# Recognition of an alpha/beta hydrolase by a minibinder

The target was an alpha/beta hydrolase from Paucilactobacillus nenjiangensis. The site consisted mostly of loops, with exposed backbone and polar side chains set among hydrophobic patches.

Target sequence, possibly one domain of the protein: MNNEHISYTPGTSNAPVIMLHGTGGDENDLLPIANVLFPEQPKIGIRGRLMEQGLTRYFAHHPDGSFDQTSLENETQWLLATIAEVIETYQLDDESVTVLGYSNGANMALYAALTGRTFFKTAILLHPMLVSDDFSDDIADDVNLWASYGDNDPIVTPENFASLVSEAEKRYFNLSTFKSNMGHAITKEEILDAAQWLHSQQ

Starting sequence of the 75-residue binder: MELTEEDLRELERKLQEFVDSIDMEEIDFAELQDKLNDYLDELLDDDDDDDDFVMMEIPVKDKDGKTYYLQVIHG

In silico complex, binder last:
Amino acid sequence: MNNEHISYTPGTSNAPVIMLHGTGGDENDLLPIANVLFPEQPKIGIRGRLMEQGLTRYFAHHPDGSFDQTSLENETQWLLATIAEVIETYQLDDESVTVLGYSNGANMALYAALTGRTFFKTAILLHPMLVSDDFSDDIADDVNLWASYGDNDPIVTPENFASLVSEAEKRYFNLSTFKSNMGHAITKEEILDAAQWLHSQQ
Amino acid sequence: MELTEEDLRELERKLQEFVDSIDMEEIDFAELQDKLNDYLDELLDDDDDDDDFVMMEIPVKDKDGKTYYLQVIHG
């Protein structure tokens, strides 16, 4: 499929890694991290369709700064359909999907999972937060979730992350968390912890 | 070359000072993001190797005081 929002980096396996960027990012931004964590897996980058103030995003804000729930839902449906199309186009394994997400992109994957539409077996979510409060009660005990959080993160409050953990535990996600010493920045230590965790899942 | 937590805090501080020096009525966020990435590349260029990777989000306020977080990346 020719889509300017999609990047494809072939691997030696057919278990895809879906890369979801932060605000203002693009479909290739997470590739260096993805190559460290998943050296053999094909990588699929997906750029958000929305622009706010010239910055790419997956979902919109209302004028008052709150998250637009209609946009969130519409763009989640688009993302899921896009992932399914890419998996079919490149003949990838839809039962071995991994997500690598940062900030805005991590929030999309988390929202899909908490609304009963988990499309991945494993997720590495770098600095995610809850962006909605209307979730399904679906159980996800076959989903492996690693999530990082930073001390003094100006975006992800301690209260929001505590609620994130609670919602994941209610649904029996196989959850691991990592607390970094840096706010919203990605640190080497969290990537090393994610790598060790991934190894322990094999 | 290894980037420590202190190095990352210093990079974040310098990037924030750069944002604070910009007239937001004269630049849009995409241009600011490009300038921030260029500055980050410049800050890391001296004895940088291919293994250095930096990704963070820098707060920026628009003219109405609304905060946006711009992704900046090196590597």
């Amino acid at each position: 499929m020719n889509n300017e929002h999609i990047s494809y980096t072939p691997g030696t396996s057919n278990a895809p890694v879906i890369m979801l960027h932060g605000t203002g990012g693009d479909e290739n931004d997470l590739l260096p991290i993805a190559n460290v964590l998943f050296p053999e897996q094909p990588k699929i980058g997906i750029r958000g369709r929305l622009m706010e103030q010239g910055l790419t995003r997956y979902f919109a804000h209302h004028p008052d700064g709150s998250f637009d729930q209609t946009s969130l839902e519409n763009e989640t449906q688009w993302l899921l359909a896009t992932i399914a199309e890419v998996i079919e186009t490149y003949q990838l394994d839809d039962e071995s999907v991994t997500v690598l997400g940062y900030s805005n992109g991590a929030n999309m994957a988390l929202y899909a999972a908490l609304t009963g539409r988990t499309f991945f077996k494993t997720a590495i979510l770098l600095h995610p937060m809850l962006v909605s409060d209307d979730f399904s009660d679906d159980i996800a005990d076959d989903v492996n979730l690693w999530a990082s959080y930073g001390d003094n993160d100006p975006i992800v409050t301690p209260e929001n992350f505590a609620s994130l953990v609670s919602e994941a535990e209610k649904r029996y996600f196989n959850l691991s968390t990592f607390k970094s010493n840096m706010g919203h920045a990605i640190t080497k230590e969290e990537i090393l912890d994610a790598a060790q965790w991934l190894h322990s899942q094999q | 070359m290894e980037l420590t937590e202190e190095d990352l805090r210093e990079l974040e501080r310098k990037l924030q000072e750069f944002v604070d020096s910009i007239d937001m009525e004269e630049i849009d966020f995409a241009e600011l993001q490009d300038k921030l990435n260029d500055y980050l590349d410049e800050l890391l260029d001296d004895d940088d190797d291919d293994d250095d990777f930096v990704m963070m989000e820098i707060p920026v306020k628009d003219k109405d005081g609304k905060t946006y977080y711009l992704q900046v990346i090196h590597g």

All structures and effects described here were computed rather than measured. Each mutant was made from, and compared with, the template, meaning the best design up to that point.

## 1. E5N and M55I

Binding after E5N and M55I was predicted to be stronger, and this mutant became the template. Binder Asn5 kept the hydrogen bond to target Asn181 while removing a negative charge near target Glu189. Binder Ile55 gave up methionine's contacts with target Asp29 and Leu30, but still lay against Tyr102 and paired its backbone with Ile186. Reduced repulsion and a strand-favoring side chain were both plausible causes.

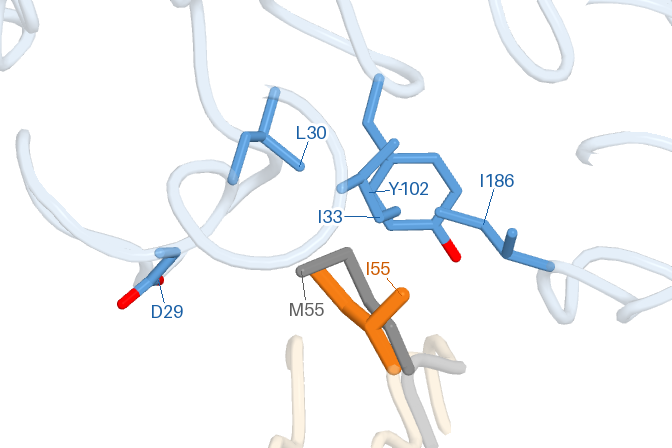
M55I among target Asp29, Leu30, Tyr102 and Ile186, with the old side chain gray, the new one orange and target residues blue. Each close-up shows one of several predicted models, with close polar atoms joined by dashes; the text counts only contacts that most of the models share.

## 2. L8F, R9E and A30K

L8F, R9E and A30K in the binder were expected to lower affinity, and were discarded. Binder Phe8 reached the same target residues as leucine, Met182 and Thr187, while binder Lys30 only grazed target Gly54, where alanine had rested. Binder positions 5 and 9 both lost their hydrogen bonds to target Asn181, suggesting a less secure first helix.

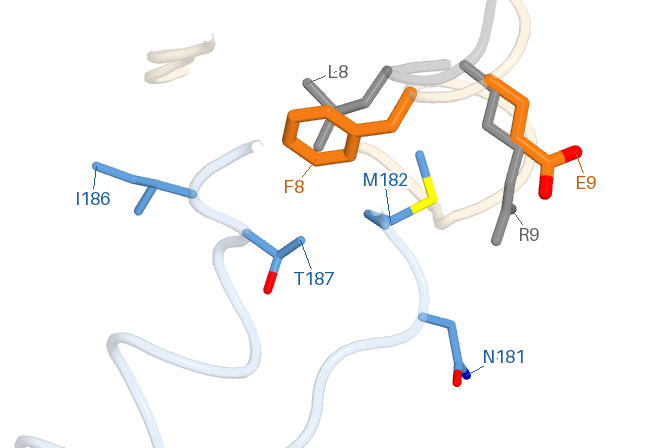
L8F and R9E beside target Asn181, Met182, Ile186 and Thr187.

## 3. A30G, Y68W and I73V

With A30G, Y68W and I73V, modelled target engagement improved, and all three were carried forward. Binder Gly30 traded contact with target Gly54 for a backbone hydrogen bond to target Gln53, and binder Phe29 gained such a bond too. Binder Trp68 lost tyrosine's hydrogen bond but spread across target Glu52 and Gln53, while binder Val73 drew back from target Asp29. A closer fit around target Gln53 may have outweighed the losses.

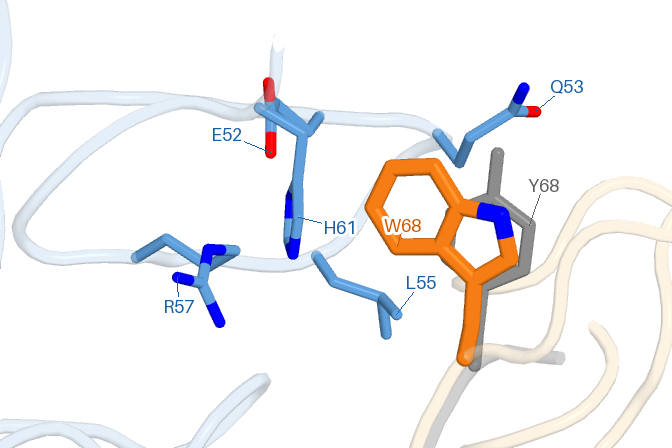
Y68W with target Glu52, Gln53, Leu55, Arg57 and His61.

## 4. F29P

Binding after F29P was predicted to be stronger, giving a new template. Binder Pro29 stayed against target Gln53 and Leu55, although its backbone hydrogen bond disappeared, and binder Trp68 now reached Leu55 as well. Proline often suits the start of a helix, and may have steadied the second helix while making room for the tryptophan.

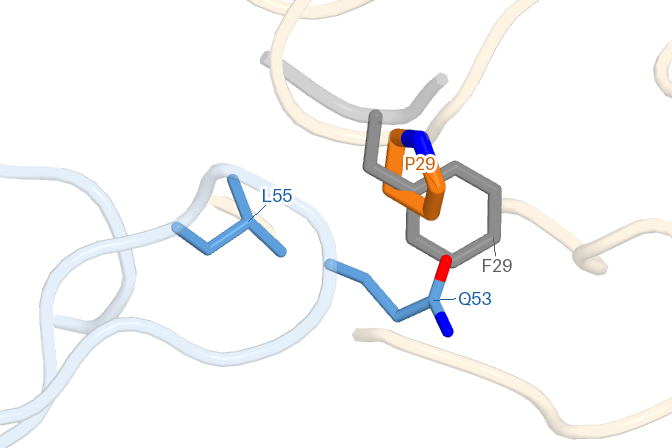
F29P beside target Gln53 and Leu55.

## 5. E2T, L8K and P29K

E2T, L8K and P29K were expected to lower affinity sharply, so the template stood. Previously, binder Glu2 had brushed target Lys188, binder Leu8 had met target Thr187, and binder Pro29 had covered target Gln53 and Leu55. The mutant could not be placed reliably, so any cost of putting charges at two packing positions remained conjecture.

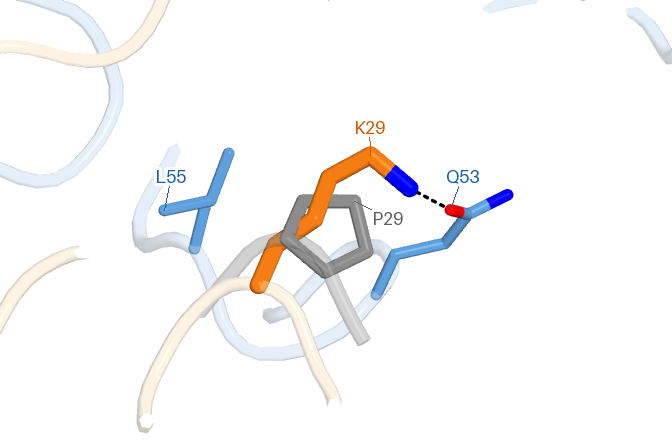
P29K with target Gln53 and Leu55.

## 6. D7E, D48G and L70P

The computed effect of D7E, D48G and L70P was improved engagement, and the mutant became the template. Binder positions 7 and 48 made no lasting target contact before or after, and binder Pro70 rested on target Leu55 as leucine had. The contacts did not explain the gain, though altered loop conformations might have contributed.

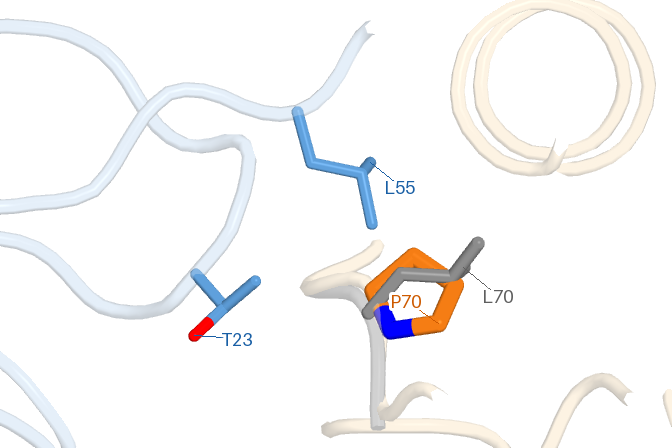
L70P near target Thr23 and Leu55.

## 7. E57Y

Binding after E57Y was predicted to be much weaker, and the replacement was dropped. Binder Glu57 had hydrogen-bonded to target Thr23, Tyr102, Ser103 and His184. Tyrosine still touched Tyr102 and found a bond to target Asp29, but lost that network, and binder Arg9 also released target Asn181. The polar recess apparently suited a compact carboxylate far better than a bulky ring.

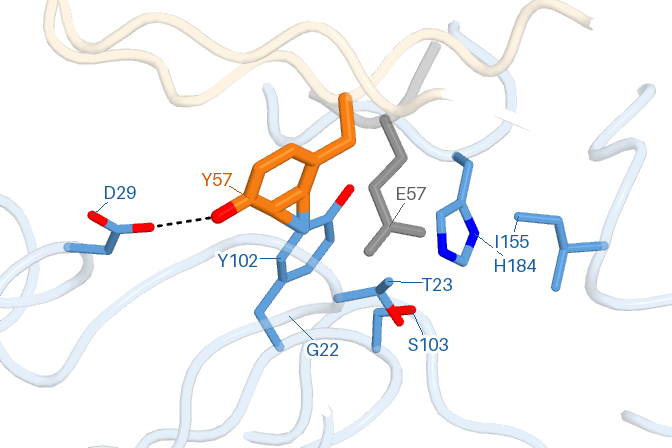
E57Y among target Thr23, Asp29, Tyr102, Ser103 and His184.

## 8. E2N, D28T and Y69W

E2N, D28T and Y69W were expected to leave affinity about intact, and the template was unchanged. Binder Asn2 and Thr28 largely withdrew from target Lys188 and Gln53, respectively. Binder Trp69 kept tyrosine's contact with target Ile155 and extended to Pro154. Either these contacts mattered little or their effects cancelled.

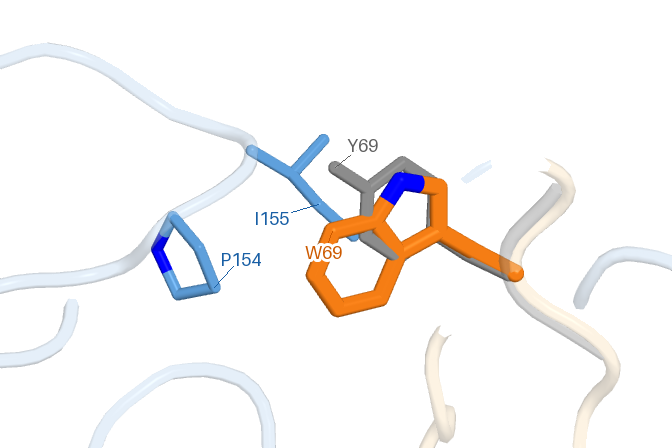
Y69W beside target Pro154 and Ile155.

## 9. E2N and Q33K

With E2N and Q33K, predicted engagement was comparable to that of the template, which was retained. Binder Asn2 again loosened the contact with target Lys188. Binder Lys33 reproduced glutamine's hydrogen bond to the target Gly24 backbone and its packing against Gly24 and Leu55, consistent with both being long hydrogen-bond donors.

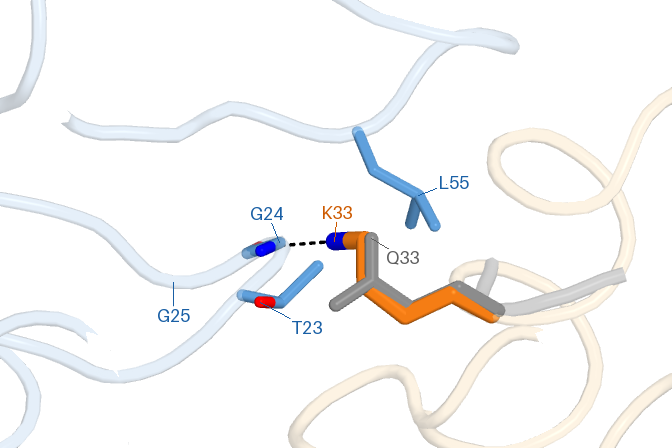
Q33K with target Thr23, Gly24, Gly25 and Leu55.

## 10. D28T, Q33K and L44M

Binding after D28T, Q33K and L44M was predicted to be about the same, and none was adopted. Binder Lys33 again stood in for glutamine, and binder position 44 remained without a stable partner. Binder Thr28 scarcely reached target Gln53, suggesting that aspartate's contact there was dispensable.

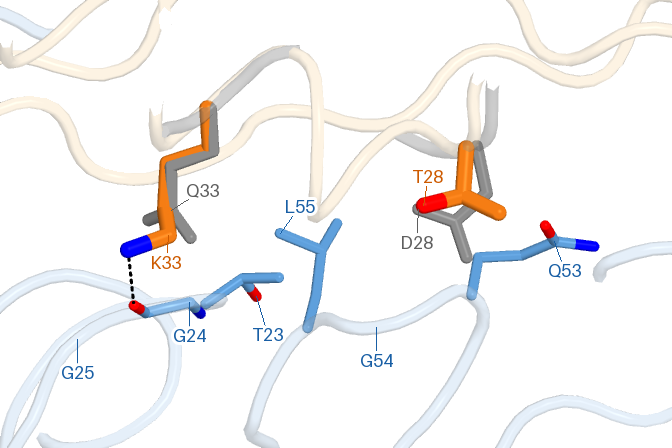
Q33K and D28T near target Gly24, Gln53, Gly54 and Leu55.

## 11. D28P, P70G and V73I

D28P, P70G and V73I were expected to lower affinity greatly, and were rejected. In the template, these binder positions had touched target Gln53, Leu55 and, faintly, Asp29, respectively; the mutant had no dependable bound arrangement. Since earlier templates had accommodated binder Ile73, suspicion fell on the loop replacements, one restricting the backbone and the other freeing it.

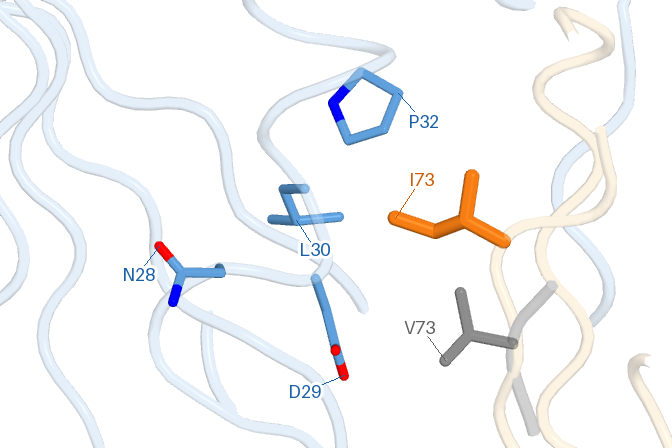
V73I with target Asn28, Asp29, Leu30 and Pro32.

## 12. Q33K and Y69W

Q33K and Y69W left modelled engagement essentially unchanged, and were not kept. Binder Trp69 again spanned target Pro154 and Ile155. Binder Lys33 stayed against target Gly24 and Leu55, this time without the hydrogen bond. Once more, extra aromatic surface brought no evident net benefit.

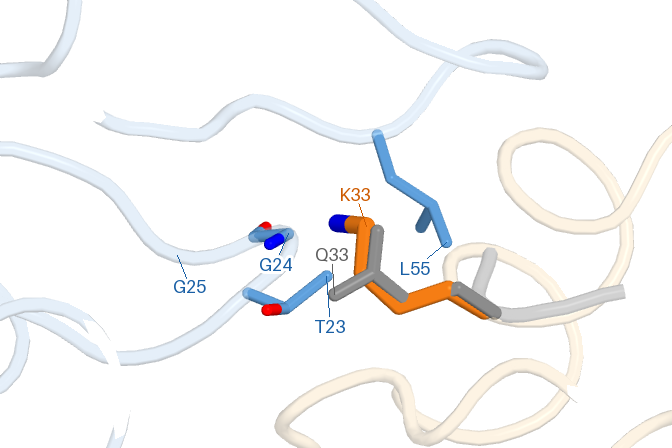
Q33K beside target Thr23, Gly24, Gly25 and Leu55.

## 13. D28T, W68H and Q71E

Binding after D28T, W68H and Q71E was predicted to be far weaker, and the template remained. No trustworthy complex emerged, leaving only the old contacts as clues. Binder Trp68 had covered target Glu52, Gln53, Leu55 and His61, a broad patch for histidine to fill. Binder Gln71 had hydrogen-bonded to target Asp29 and the Gly22 backbone, where glutamate would probably meet repulsion. D28T had been tolerated in other combinations.

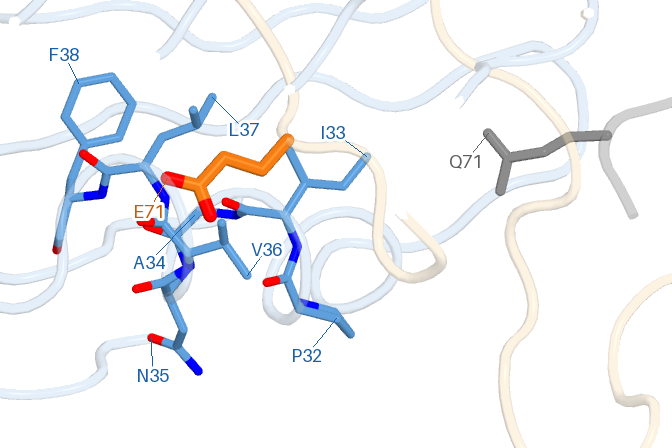
Q71E laid onto the template's pose, with target residues Pro32 through Phe38 drawn.

## 14. Y69H, Q71L and V73A

Y69H, Q71L and V73A were expected to lower affinity, and were set aside. Binder His69 still met target Ile155, and binder Ala73, like valine, only skimmed target Asp29. Binder Leu71 packed against target Gly22, Gly25 and Tyr102 and kept the backbone bond to Thr23, but could not supply glutamine's bonds to Gly22 and Asp29. That loss was a likely cause, although binder Leu8 also left target Thr187.

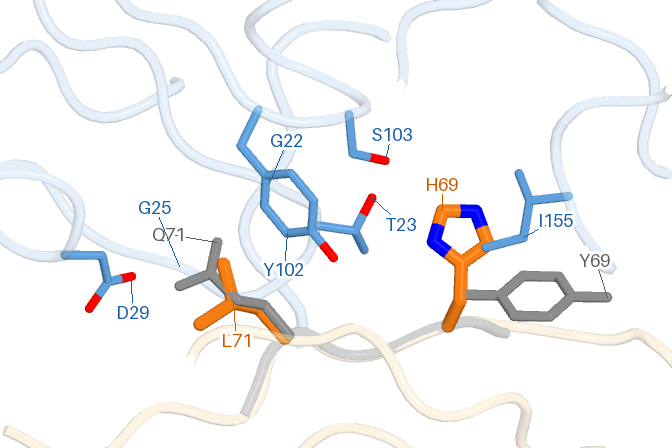
Q71L and Y69H among target Gly22, Thr23, Asp29, Tyr102 and Ile155.

## 15. D28T, K66V and Q71E

With D28T, K66V and Q71E, computed engagement fell far below that of the template, which was kept. The binder's position became uncertain. Its Lys66 had made only glancing contact with target His61, His62 and Gly65, and its Asp28 had seemed replaceable. The recurrence of Q71E pointed to repulsion from target Asp29, though this replacement was never tested alone.

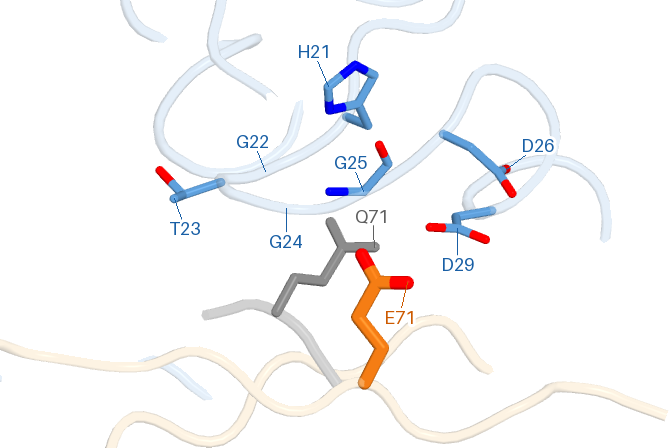
Q71E laid onto the template's pose, near target Gly22, Thr23, Asp26 and Asp29.

## 16. N5E, P29L and K66I

Binding after N5E, P29L and K66I was predicted to be much weaker, and the mutant was discarded. Its contacts could not be assigned with confidence. N5E restored the charge once found near target Glu189, P29L removed the rigid ring beside target Gln53 and Leu55, and K66I altered a marginal contact. Their shares of the loss could not be separated.

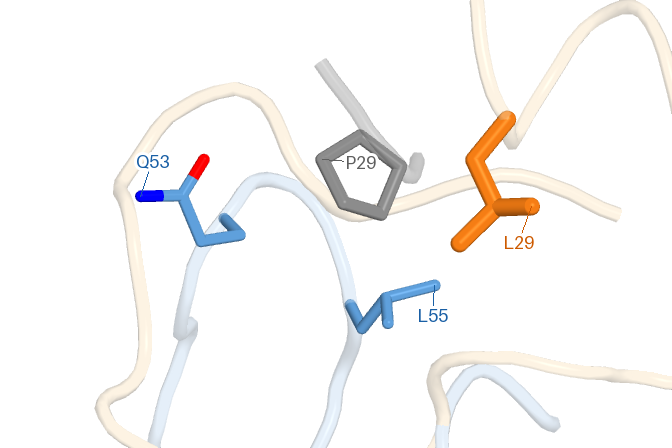
P29L laid onto the template's pose, beside target Gln53 and Leu55.

## 17. M1K, P29K and E57Q

M1K, P29K and E57Q were expected to lower affinity severely, and none was retained. Binder position 1 still had no steady partner. Binder Lys29 kept its packing and gained hydrogen bonds to target Gln53, while binder Leu8 and Asp28 lost their contacts. Binder Gln57 still bonded to target Ser103 and His184, but no longer to Thr23 or Tyr102. This suggested a need for the carboxylate itself, although losing the proline may also have mattered.

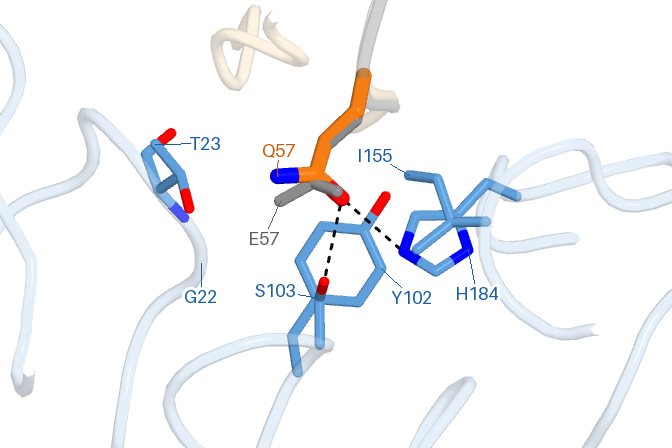
E57Q among target Thr23, Tyr102, Ser103 and His184.

## 18. L8W, F53W and W68T

The predicted effect of L8W, F53W and W68T was greatly reduced engagement, so the template stood. Binder Trp8 exchanged target Thr187 for Met182 and Ala185. Binder Trp53 extended beyond target Pro32 and Ile33 to Ile186, Lys188 and Ile191, whereas binder Thr68 surrendered most of tryptophan's patch. The binder shifted and lost its hydrogen bonds to target Asn181, so the added bulk apparently failed to compensate and may have displaced it.

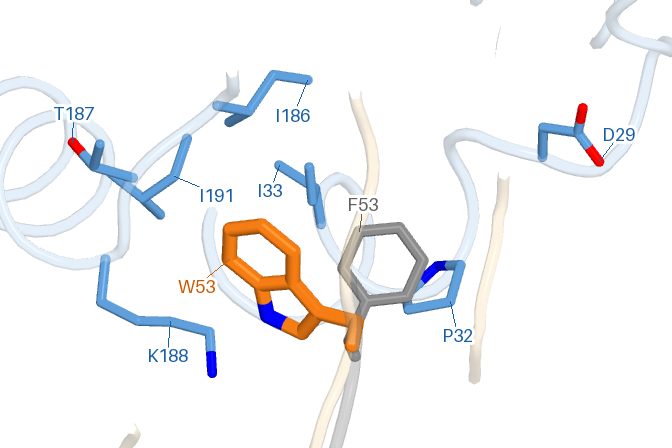
F53W with target Pro32, Ile33, Ile186, Lys188 and Ile191.

## The resulting design and the target's preferences

The best design was mutant 6, carrying E5N, D7E, F29P, A30G, D48G, M55I, Y68W, L70P and I73V. Its interface was modelled with confidence, and its predicted binding far exceeded that of the start.

Final sequence: MELTNEELRELERKLQEFVDSIDMEEIDPGELQDKLNDYLDELLDDDGDDDDFVIMEIPVKDKDGKTWYPQVVHG

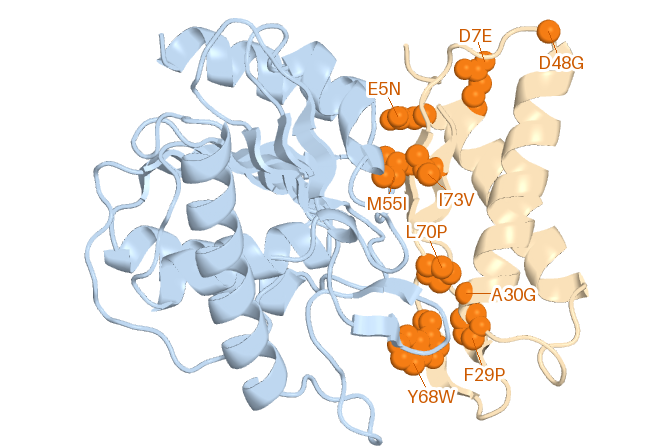
The whole final complex, with the target pale blue, the binder pale orange and side chains that differ from the start as orange spheres.

The predictions favored a polar center: binder Glu57 bonded to target Thr23, Tyr102, Ser103 and His184, and a neutral amide, binder Gln71, bonded to target Gly22 and Asp29. Around target Gln53 and Leu55, they favored binder Pro29, Gly30, Trp68 and Pro70, although only the gain from Pro29 was isolated. On the other flank, the preferred design held target Asn181 through binder Asn5 and Arg9, and target Ile186 through a hydrophobic strand residue, binder Ile55.

Binder position 33 tolerated lysine, and position 69 tryptophan. The predictions argued against replacing binder Glu57 and, on the evidence of combined replacements, against an acid or leucine at binder position 71, acids at 5 and 9, a smaller residue at 68, added bulk at 8 and 53, and removal of the prolines at 29 and 70.